Designing a nanobody against a cyanobacterial ferredoxin domain protein

The target is a (2Fe-2S) ferredoxin domain-containing protein from unclassified Cyanobacteriota.

Target sequence: MGCSNKIIVCTRGKSCKKKDSPKVFKRLKKLIEESELENVFKVSSSDCFGLCKHGPVVRLKPDGLSYGGVNKDDCGEILSRHAKRRKPIKRLLLKKAR

Starting nanobody, numbered sequentially rather than by an antibody scheme: QVQLQESGGGLVQPGGSLRLSCTASESDSLIGSMGWYRQISGKERELVARIYLYRPRIDYSDSVKGRFTITRDNTKNTVYLQMNSLKRGDTAVYYCNARVIRGDELQSIWGQGTQVTVSS

The predicted pose of the binder on its target:
């Protein structure tokens, strides 16, 4: 039974690159590795899913939610809330994407 | 901000035992690991034991393996260091440490230290 949370950062779209999405991806990856959280989180990058205007965008599975306007300083809070299975970060939460 | 509350130090004879405890305060920050370091007078602070909260890993220094055991109570954010078969060379100030994610950084948070003295 796989218990890992997937964190997907939309980095490969033209607009996502301009909004520092790669910096968010690198920061999450670094924190997960340094904190030994690889059993809890798998982080990956992806192509744009039409959300880059809200970027940087971070998507979470199996939770099924997306955050927008994420900066590197939010990374710790994202990891804490989702490792502890707490409520989403309301200020970052995007409406359910089509 | 995470704060650490330590207890359990004291004076003990060689061969004796002590149990240290360290409780981390409630916080939005994520604690990835907790452990104990010690500082023997005149020397640098050194790792004694560390337990990782999100993987099944425990590290011990070679000098304490088989004698010290670190355990965790997840319900209380507390770790314990059981120190058995104590030797004079274990005399030191013992510091609790937590590795905490805050913002975009992993930081060490330290307790105030607890003296352990092994003397006859």
């Amino acid at each position: 039974m796989g218990c890992s949370n997937k964190i997907i950062v939309c980095t490969r779209g033209k607009s996502c690159k301009k909004k520092d999405s790669p910096k968010v991806f690198k920061r999450l990856k670094k924190l997960i590795e340094e904190s030994e959280l690889e059993n809890v989180f798998k982080v990956s990058s992806s192509d744009c899913f039409g959300l880059c205007k809200h970027g940087p965008v971070v998507r979470l599975k199996p939770d099924g939610l997306s955050y927008g306007g994420v900066n590197k300083d939010d990374c710790g809070e994202i990891l804490s809330r989702h490792a502890k299975r707490r409520k989403p970060i309301k200020r970052l939460l995007l409406k359910k994407a089509r | 901000q995470v704060q650490l509350q330590e207890s359990g130090g004291g004076l003990v004879q060689p061969g004796g035992s002590l149990r240290l405890s360290c409780t981390a305060s409630e916080s939005d920050s994520l604690i990835g690991s907790m452990g104990w370091y010690r500082q023997i007078s005149g020397k640098e602070r050194e790792l004694v034991a560390r337990i990782y909260l999100y993987r099944p890993r425990i590290d011990y220094s070679d000098s304490v393996k088989g004698r010290f055991t670190i355990t965790r109570d997840n319900t209380k954010n507390t770790v314990y260091l059981q120190m058995n078969s104590l030797k004079r060379g274990d005399t030191a100030v013992y510091y609790c440490n937590a590795r905490v994610i805050r913002g975009d950084e992993l930081q060490s948070i330290w307790g105030q230290g607890t003296q352990v003295t092994v003397s006859s």

All structures and outcomes here are computed predictions, and none is a laboratory measurement.

Round 1 changes the nanobody's aspartate 28 to glutamate, glycine 32 to threonine and aspartate 104 to proline. The result ranks higher than the start and becomes the best design so far. In CDR1, Glu28 trades contacts with target Ser80 and Arg86 for a salt bridge to Arg81, and Thr32 rests against target Ser35, which glycine only grazes. In CDR3, Pro104 gives up salt bridges to target Arg27 and Lys72 and settles against Asp73. Removing a negative charge beside that aspartate may help, though the credit cannot be divided among the replacements.

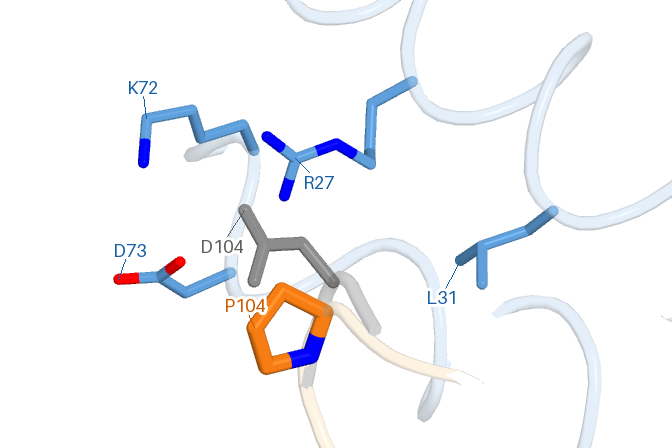
Aspartate 104 to proline, with the old side chain in gray, the new one in orange and target Arg27, Leu31, Lys72 and Asp73 in blue. In every panel, a dashed line is a polar contact in that particular model; the text goes by what most predictions agree on, which may be fewer bonds.

Round 2 tries threonine 32 to glutamine, arginine 55 to lysine and glycine 103 to leucine. It ranks far lower than the best design so far. The nanobody cannot be placed reliably, so its new contacts are unknown. At stake are Thr32's contact with target Ser35, the salt bridge from Arg55 in CDR2 to target Glu36, and a backbone-to-backbone hydrogen bond between Gly103 and target Gly76.

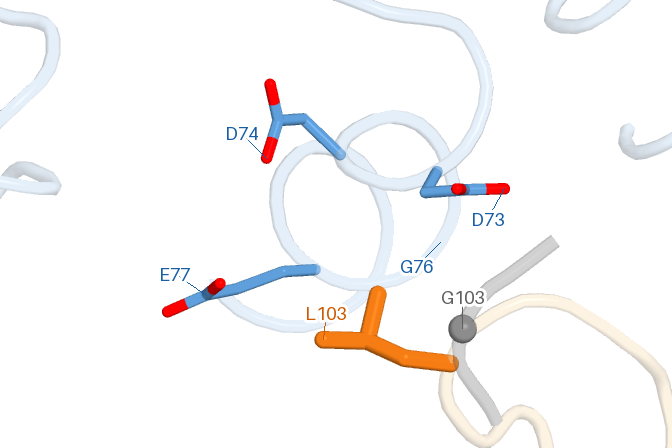
Glycine 103 to leucine, shown with target Asp73, Asp74, Gly76 and Glu77.

Round 3 combines serine 27 to histidine, tyrosine 54 to histidine and leucine 106 to alanine, and comes out behind in the prediction. Position 27 stays marginal, and His54 keeps tyrosine's partners, target Leu37 and Val40. Ala106 loses leucine's close fit against target Glu34 and Ser35, while binder Ile101 leaves target Leu79. Reduced packing may outweigh a new salt bridge from Arg55 to target Glu38.

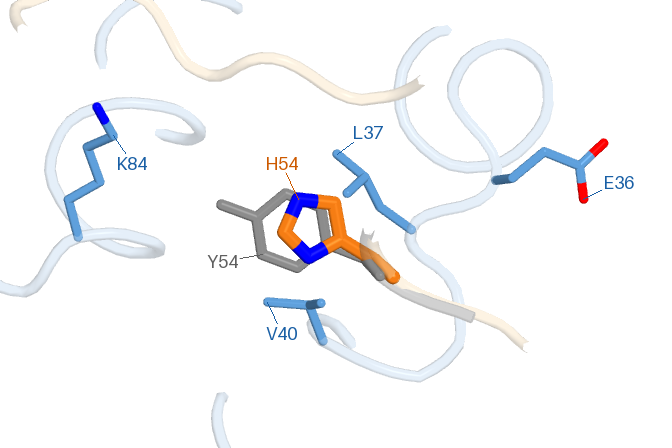
Tyrosine 54 to histidine, shown with target Glu36, Leu37, Val40 and Lys84.

In round 4, the replacements are tyrosine 54 to alanine, arginine 55 to tryptophan and glycine 103 to leucine. The design ranks far lower. No trustworthy bound arrangement emerges, but chemically it lacks the ring that covers target Leu37 and Val40 and the Arg55 charge that pairs with target Glu36. It also shares Leu103 with round 2.

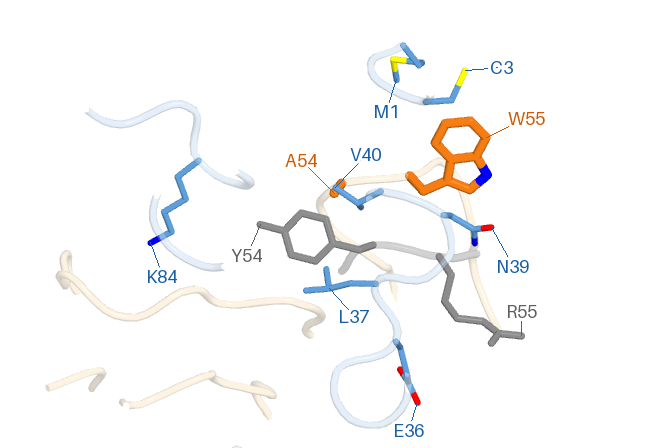
Tyrosine 54 to alanine and arginine 55 to tryptophan, with target residues including Glu36, Leu37, Asn39 and Val40.

Round 5 takes threonine 32 to alanine, tyrosine 52 to aspartate and glycine 103 to aspartate. It falls far behind in the prediction, again without a dependable placement. Binder Tyr52 normally lies against target Glu36, and Gly103 sits near the target's Asp73 and Asp74, so the new aspartates could plausibly meet charge repulsion.

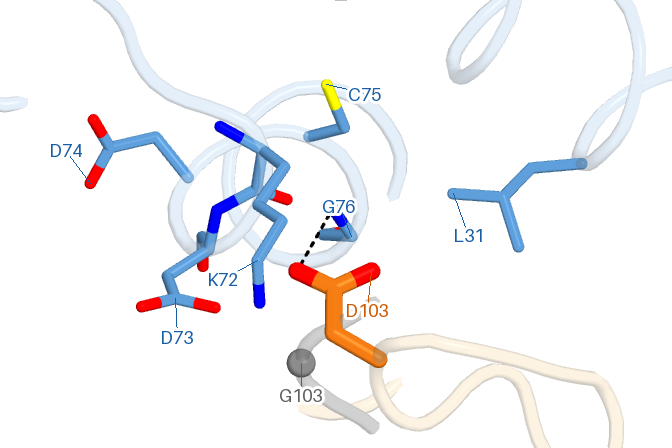
Glycine 103 to aspartate, with target residues including Lys72, Asp73, Asp74 and Gly76.

Round 6 changes serine 29 to glutamate and glutamine 107 to isoleucine. This design is predicted to bind more tightly, and both replacements carry forward. Where Ser29 only brushes target Ser80 and Lys84, Glu29 makes a backbone hydrogen bond to Lys84, so any benefit may come from how the loop sits. Position 107 has no lasting target contact before or after, although an indirect contribution remains possible.

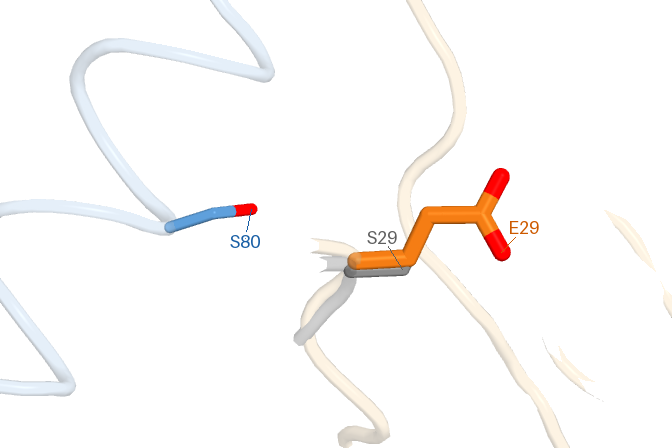
Serine 29 to glutamate, shown with target Ser80.

Round 7 brings leucine 30 to valine, tyrosine 52 to arginine and proline 56 to tyrosine. Together they are predicted to destabilize the complex substantially. Leu30 in CDR1 nestles among target Leu37, Ser80, Ala83 and Lys84, whereas the shorter valine misses the hydrophobic Leu37 and Ala83. Arg52 pairs with target Glu36, but binder Arg55 and Arg57 lose their bridges to it, with Arg55 turning to target Glu38. The added arginine may simply compete with its neighbors. Tyr56 finds no steady partner.

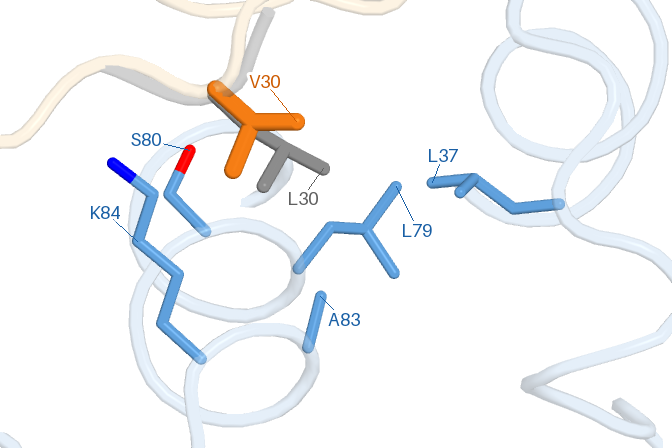
Leucine 30 to valine, shown with target Leu37, Leu79, Ser80, Ala83 and Lys84.

Round 8 tests glutamate 28 to aspartate, arginine 55 to threonine and glutamate 105 to aspartate. It ranks about the same and is not kept. Either acid at position 28 bridges to target Arg86, its partner at this stage, and either acid at 105 just skims the target. Thr55 exchanges the salt bridge with target Glu36 for a hydrogen bond to Asn39, suggesting that binder Arg55 is replaceable.

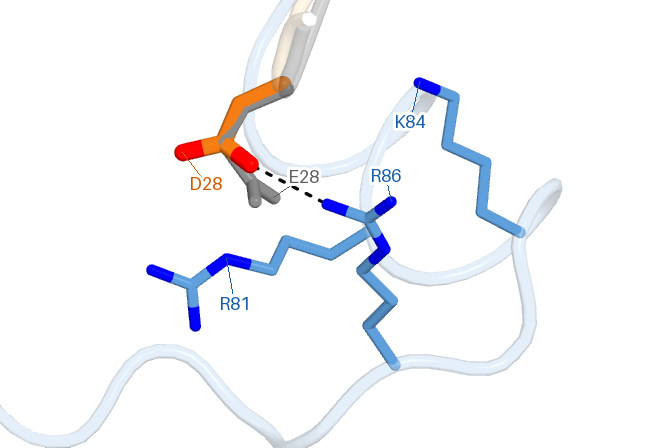
Glutamate 28 to aspartate, shown with target Arg81, Lys84 and Arg86.

Round 9 changes leucine 30 to tryptophan, tyrosine 54 to glutamate and proline 104 to glutamine. The nanobody is predicted to bind much more weakly. Trp30 additionally reaches target Phe41 and Leu79, and Gln104 hydrogen bonds to target Arg27 and Asp73. However, Glu54 loses target Val40, Thr32 leaves target Ser35, and binder Ser27 and Glu29 lose their backbone hydrogen bonds to target Lys84. The added contacts apparently do not repay this disturbance.

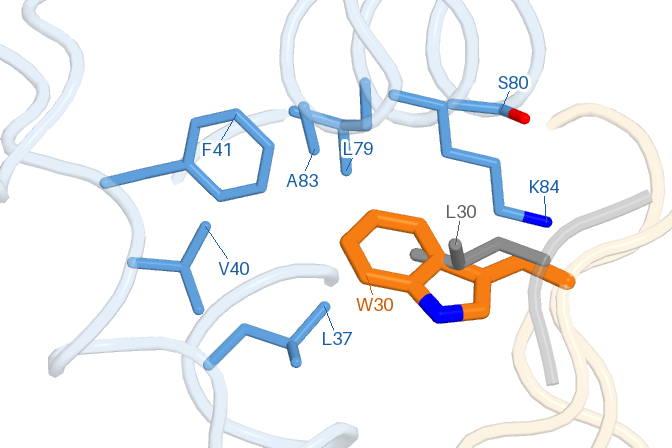
Leucine 30 to tryptophan, with target residues including Leu37, Phe41, Leu79 and Lys84.

With leucine 30 to aspartate, tyrosine 52 to lysine and glycine 103 to alanine, round 10 ranks far lower. The predicted arrangement is too uncertain to read contacts from. Burying a carboxylate where leucine meets target Leu37 and Ala83 should be costly, but the other replacements could matter as much.

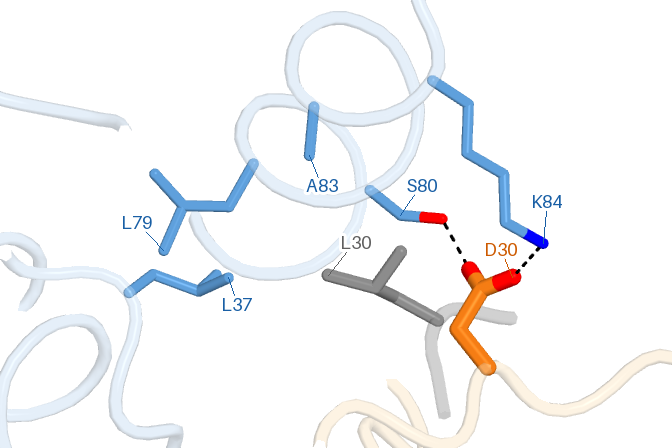
Leucine 30 to aspartate, shown with target Leu37, Leu79, Ser80, Ala83 and Lys84.

Round 11 makes two CDR3 replacements, isoleucine 101 to tyrosine and glutamate 105 to glycine, and comes out far behind in the prediction. Ile101 touches target Ser35, Gly76 and Leu79. The larger tyrosine hydrogen bonds to the Gly76 backbone and spreads onto target Leu37 and Ser80, exactly the residues that binder Leu30 now loses. This suggests that the two side chains compete for space. Gly105 remains peripheral, though it could loosen the loop.

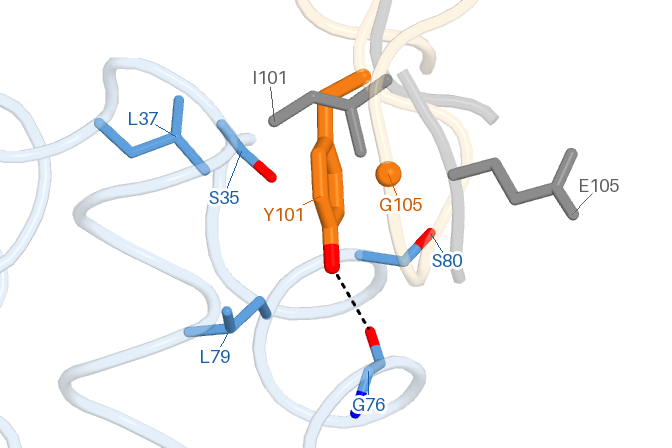
Isoleucine 101 to tyrosine and glutamate 105 to glycine, with the old binder overlaid on the new pose beside target Ser35, Leu37, Gly76, Leu79 and Ser80.

Round 12 tries threonine 32 to isoleucine, proline 56 to isoleucine and isoleucine 101 to proline. It comes out roughly level in the prediction, so the round 6 design stays. Ile32 adds target Leu37 to its Ser35 contact, Pro101 exchanges isoleucine's partners for target Leu31, and Ile56 makes no consistent contact. Binder Pro104 gains target Lys72, while Ser27 and Glu29 lose their bonds to target Lys84 and Tyr52 leaves target Glu36. Gains and losses seem to cancel.

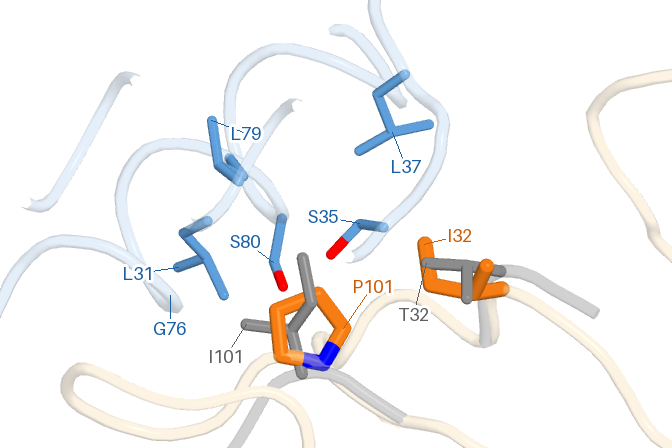
Isoleucine 101 to proline and threonine 32 to isoleucine, with target residues including Leu31, Ser35, Leu37 and Leu79.

Round 13 pairs tyrosine 54 to glutamate with proline 104 to lysine, and the design is predicted to bind more weakly. Each new charge finds a partner, Glu54 with target Lys84 and Lys104 with target Asp73. Yet the contact with target Val40 disappears, as do the backbone bonds from binder Ser27 and Glu29 to target Lys84. Salt bridges carry a desolvation cost and may be poor compensation here.

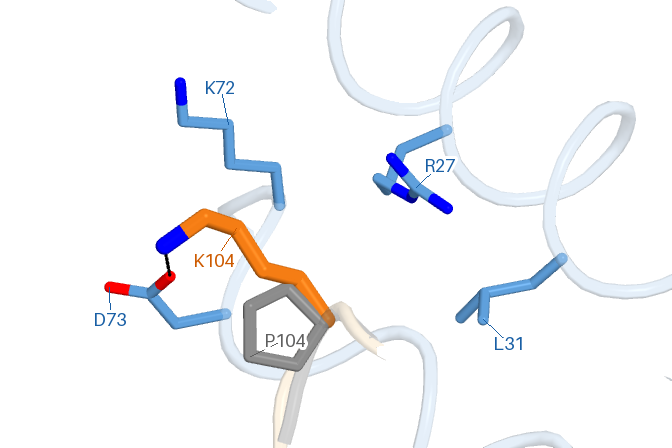
Proline 104 to lysine, shown with target Arg27, Leu31, Lys72 and Asp73.

Round 14 changes glycine 103 to lysine and glutamate 105 to leucine, which is predicted to destabilize the complex greatly. Lys103 bridges to target Asp74, but approaches the target's positively charged Arg91 and gives up the backbone bond to Gly76. Leu105 has no stable contact, and CDR1 loses bonds to target Ser80 and Arg86. Given the earlier variants at 103, the close backbone approach may require glycine.

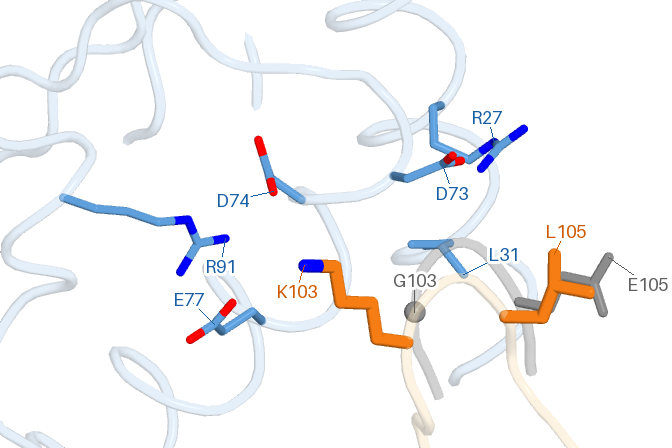
Glycine 103 to lysine and glutamate 105 to leucine, with target residues including Arg27, Asp73, Asp74 and Arg91.

Round 15 combines leucine 30 to threonine, tyrosine 54 to histidine and arginine 57 to alanine. It ranks far lower, and no credible complex is obtained. The replacements put smaller, more polar side chains where the nanobody meets target Leu37 and remove Arg57's salt bridge to target Glu36. Any of these could be responsible.

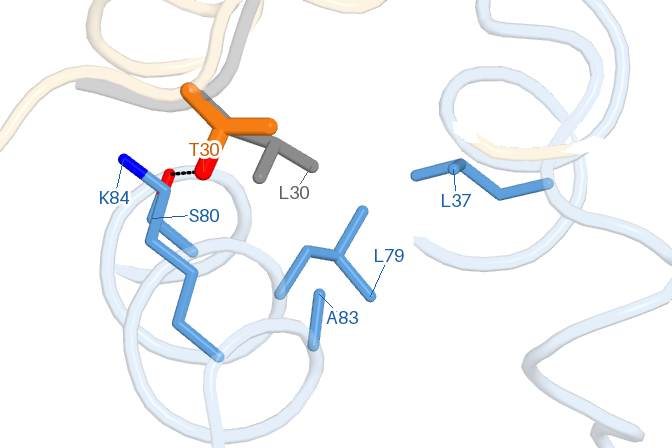
Leucine 30 to threonine, shown with target Leu37, Leu79, Ser80, Ala83 and Lys84.

Round 16 takes isoleucine 31 to threonine, serine 33 to alanine and glutamate 105 to aspartate. It comes out ahead in the prediction and becomes the best design so far. The replaced residues' own contacts do not explain this: positions 31 and 33 have no steady partner either way, and 105 still only grazes target Arg27 and Leu31. Elsewhere, binder Glu28 gains bonds to target Ser80 and Arg81, Leu30 loses its bond to Ser80 but reaches target Leu79, and Ile101 withdraws from target Gly76 and Leu79. An indirect reseating of CDR1 is plausible.

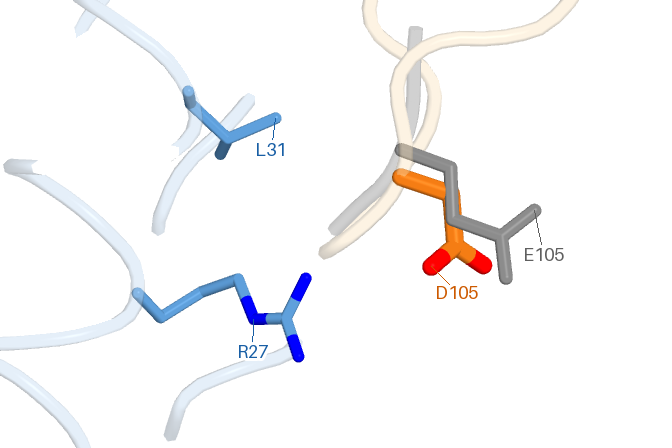
Glutamate 105 to aspartate, shown with target Arg27 and Leu31.

Round 17 tests tyrosine 54 to asparagine, glycine 103 to histidine and proline 104 to asparagine. Predicted binding is much weaker. Asn54 still touches target Leu37 and Val40, and Asn104 hydrogen bonds to the backbone of target Lys72 and Gly76. His103, however, loses glycine's bond to Gly76 and finds no substitute, while CDR1 sheds contacts with target Leu37, Leu79 and Ser80. This again fits a need for glycine at 103.

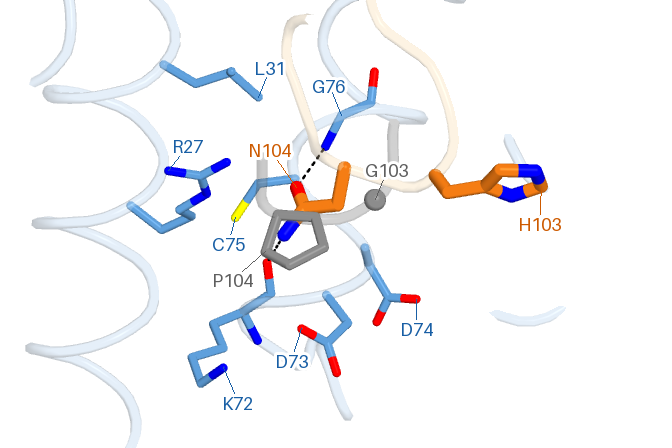
Proline 104 to asparagine and glycine 103 to histidine, with target residues including Arg27, Lys72, Asp73 and Gly76.

Round 18 changes tyrosine 52 to asparagine, tyrosine 54 to glutamate and leucine 106 to methionine, and ranks far lower. Asn52 hydrogen bonds to target Glu36 in place of ring packing, and Met106 keeps target Glu34 while adding Ser35. Glu54 again abandons target Val40 and pairs with Lys84, while binder Ser27, Glu28 and Glu29 lose their backbone bonds to the target. Every Glu54 design loses CDR1 bonds to Lys84, suggesting that this replacement disturbs the neighboring loop.

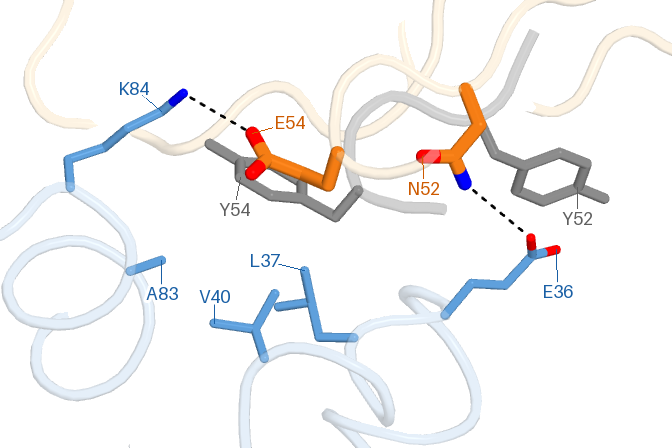
Tyrosine 54 to glutamate and tyrosine 52 to asparagine, with target Glu36, Leu37, Val40, Ala83 and Lys84.

The best design overall comes from round 16 and carries the replacements of rounds 1, 6 and 16. It ranks far higher than the start, and its interface is predicted with confidence.

Final sequence: QVQLQESGGGLVQPGGSLRLSCTASESEELTTAMGWYRQISGKERELVARIYLYRPRIDYSDSVKGRFTITRDNTKNTVYLQMNSLKRGDTAVYYCNARVIRGPDLISIWGQGTQVTVSS

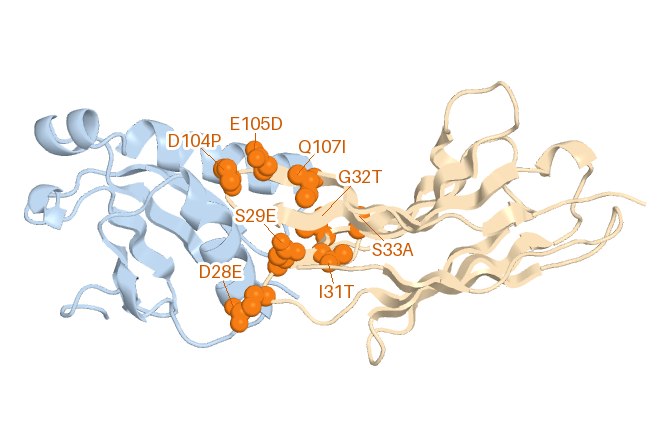
The whole final complex, with the target in pale blue, the nanobody in pale orange and side chains that differ from the start as orange spheres.

Since replacements always come in groups, preferences at single positions are inferences. In CDR1, the predictions favor a medium-sized hydrophobic residue, leucine, at position 30, seated among target Leu37, Leu79, Ser80, Ala83 and Lys84. They also favor backbone hydrogen bonds from binder positions 27 to 29 to target Ser80 and Lys84, an acid at 28 facing target Arg81 or Arg86, and threonine or perhaps isoleucine at 32.

In CDR2, they favor tyrosine at 52 against target Glu36 and at 54 over target Leu37 and Val40. Binder Arg55 and Arg57 supply positive charge for Glu36, although threonine appears tolerable at 55. In CDR3, they favor glycine at 103 against the backbone of target Gly76, proline at 104 beside target Arg27, Lys72 and Asp73, a compact nonpolar residue at 101, and leucine at 106 against target Glu34.

The predictions argue against adding a side chain at binder position 103, resizing or charging Leu30, removing the CDR2 tyrosines, or crowding Leu30 with a large ring at 101. Extra salt bridges and hydrogen bonds do not appear to make up for disturbing this arrangement.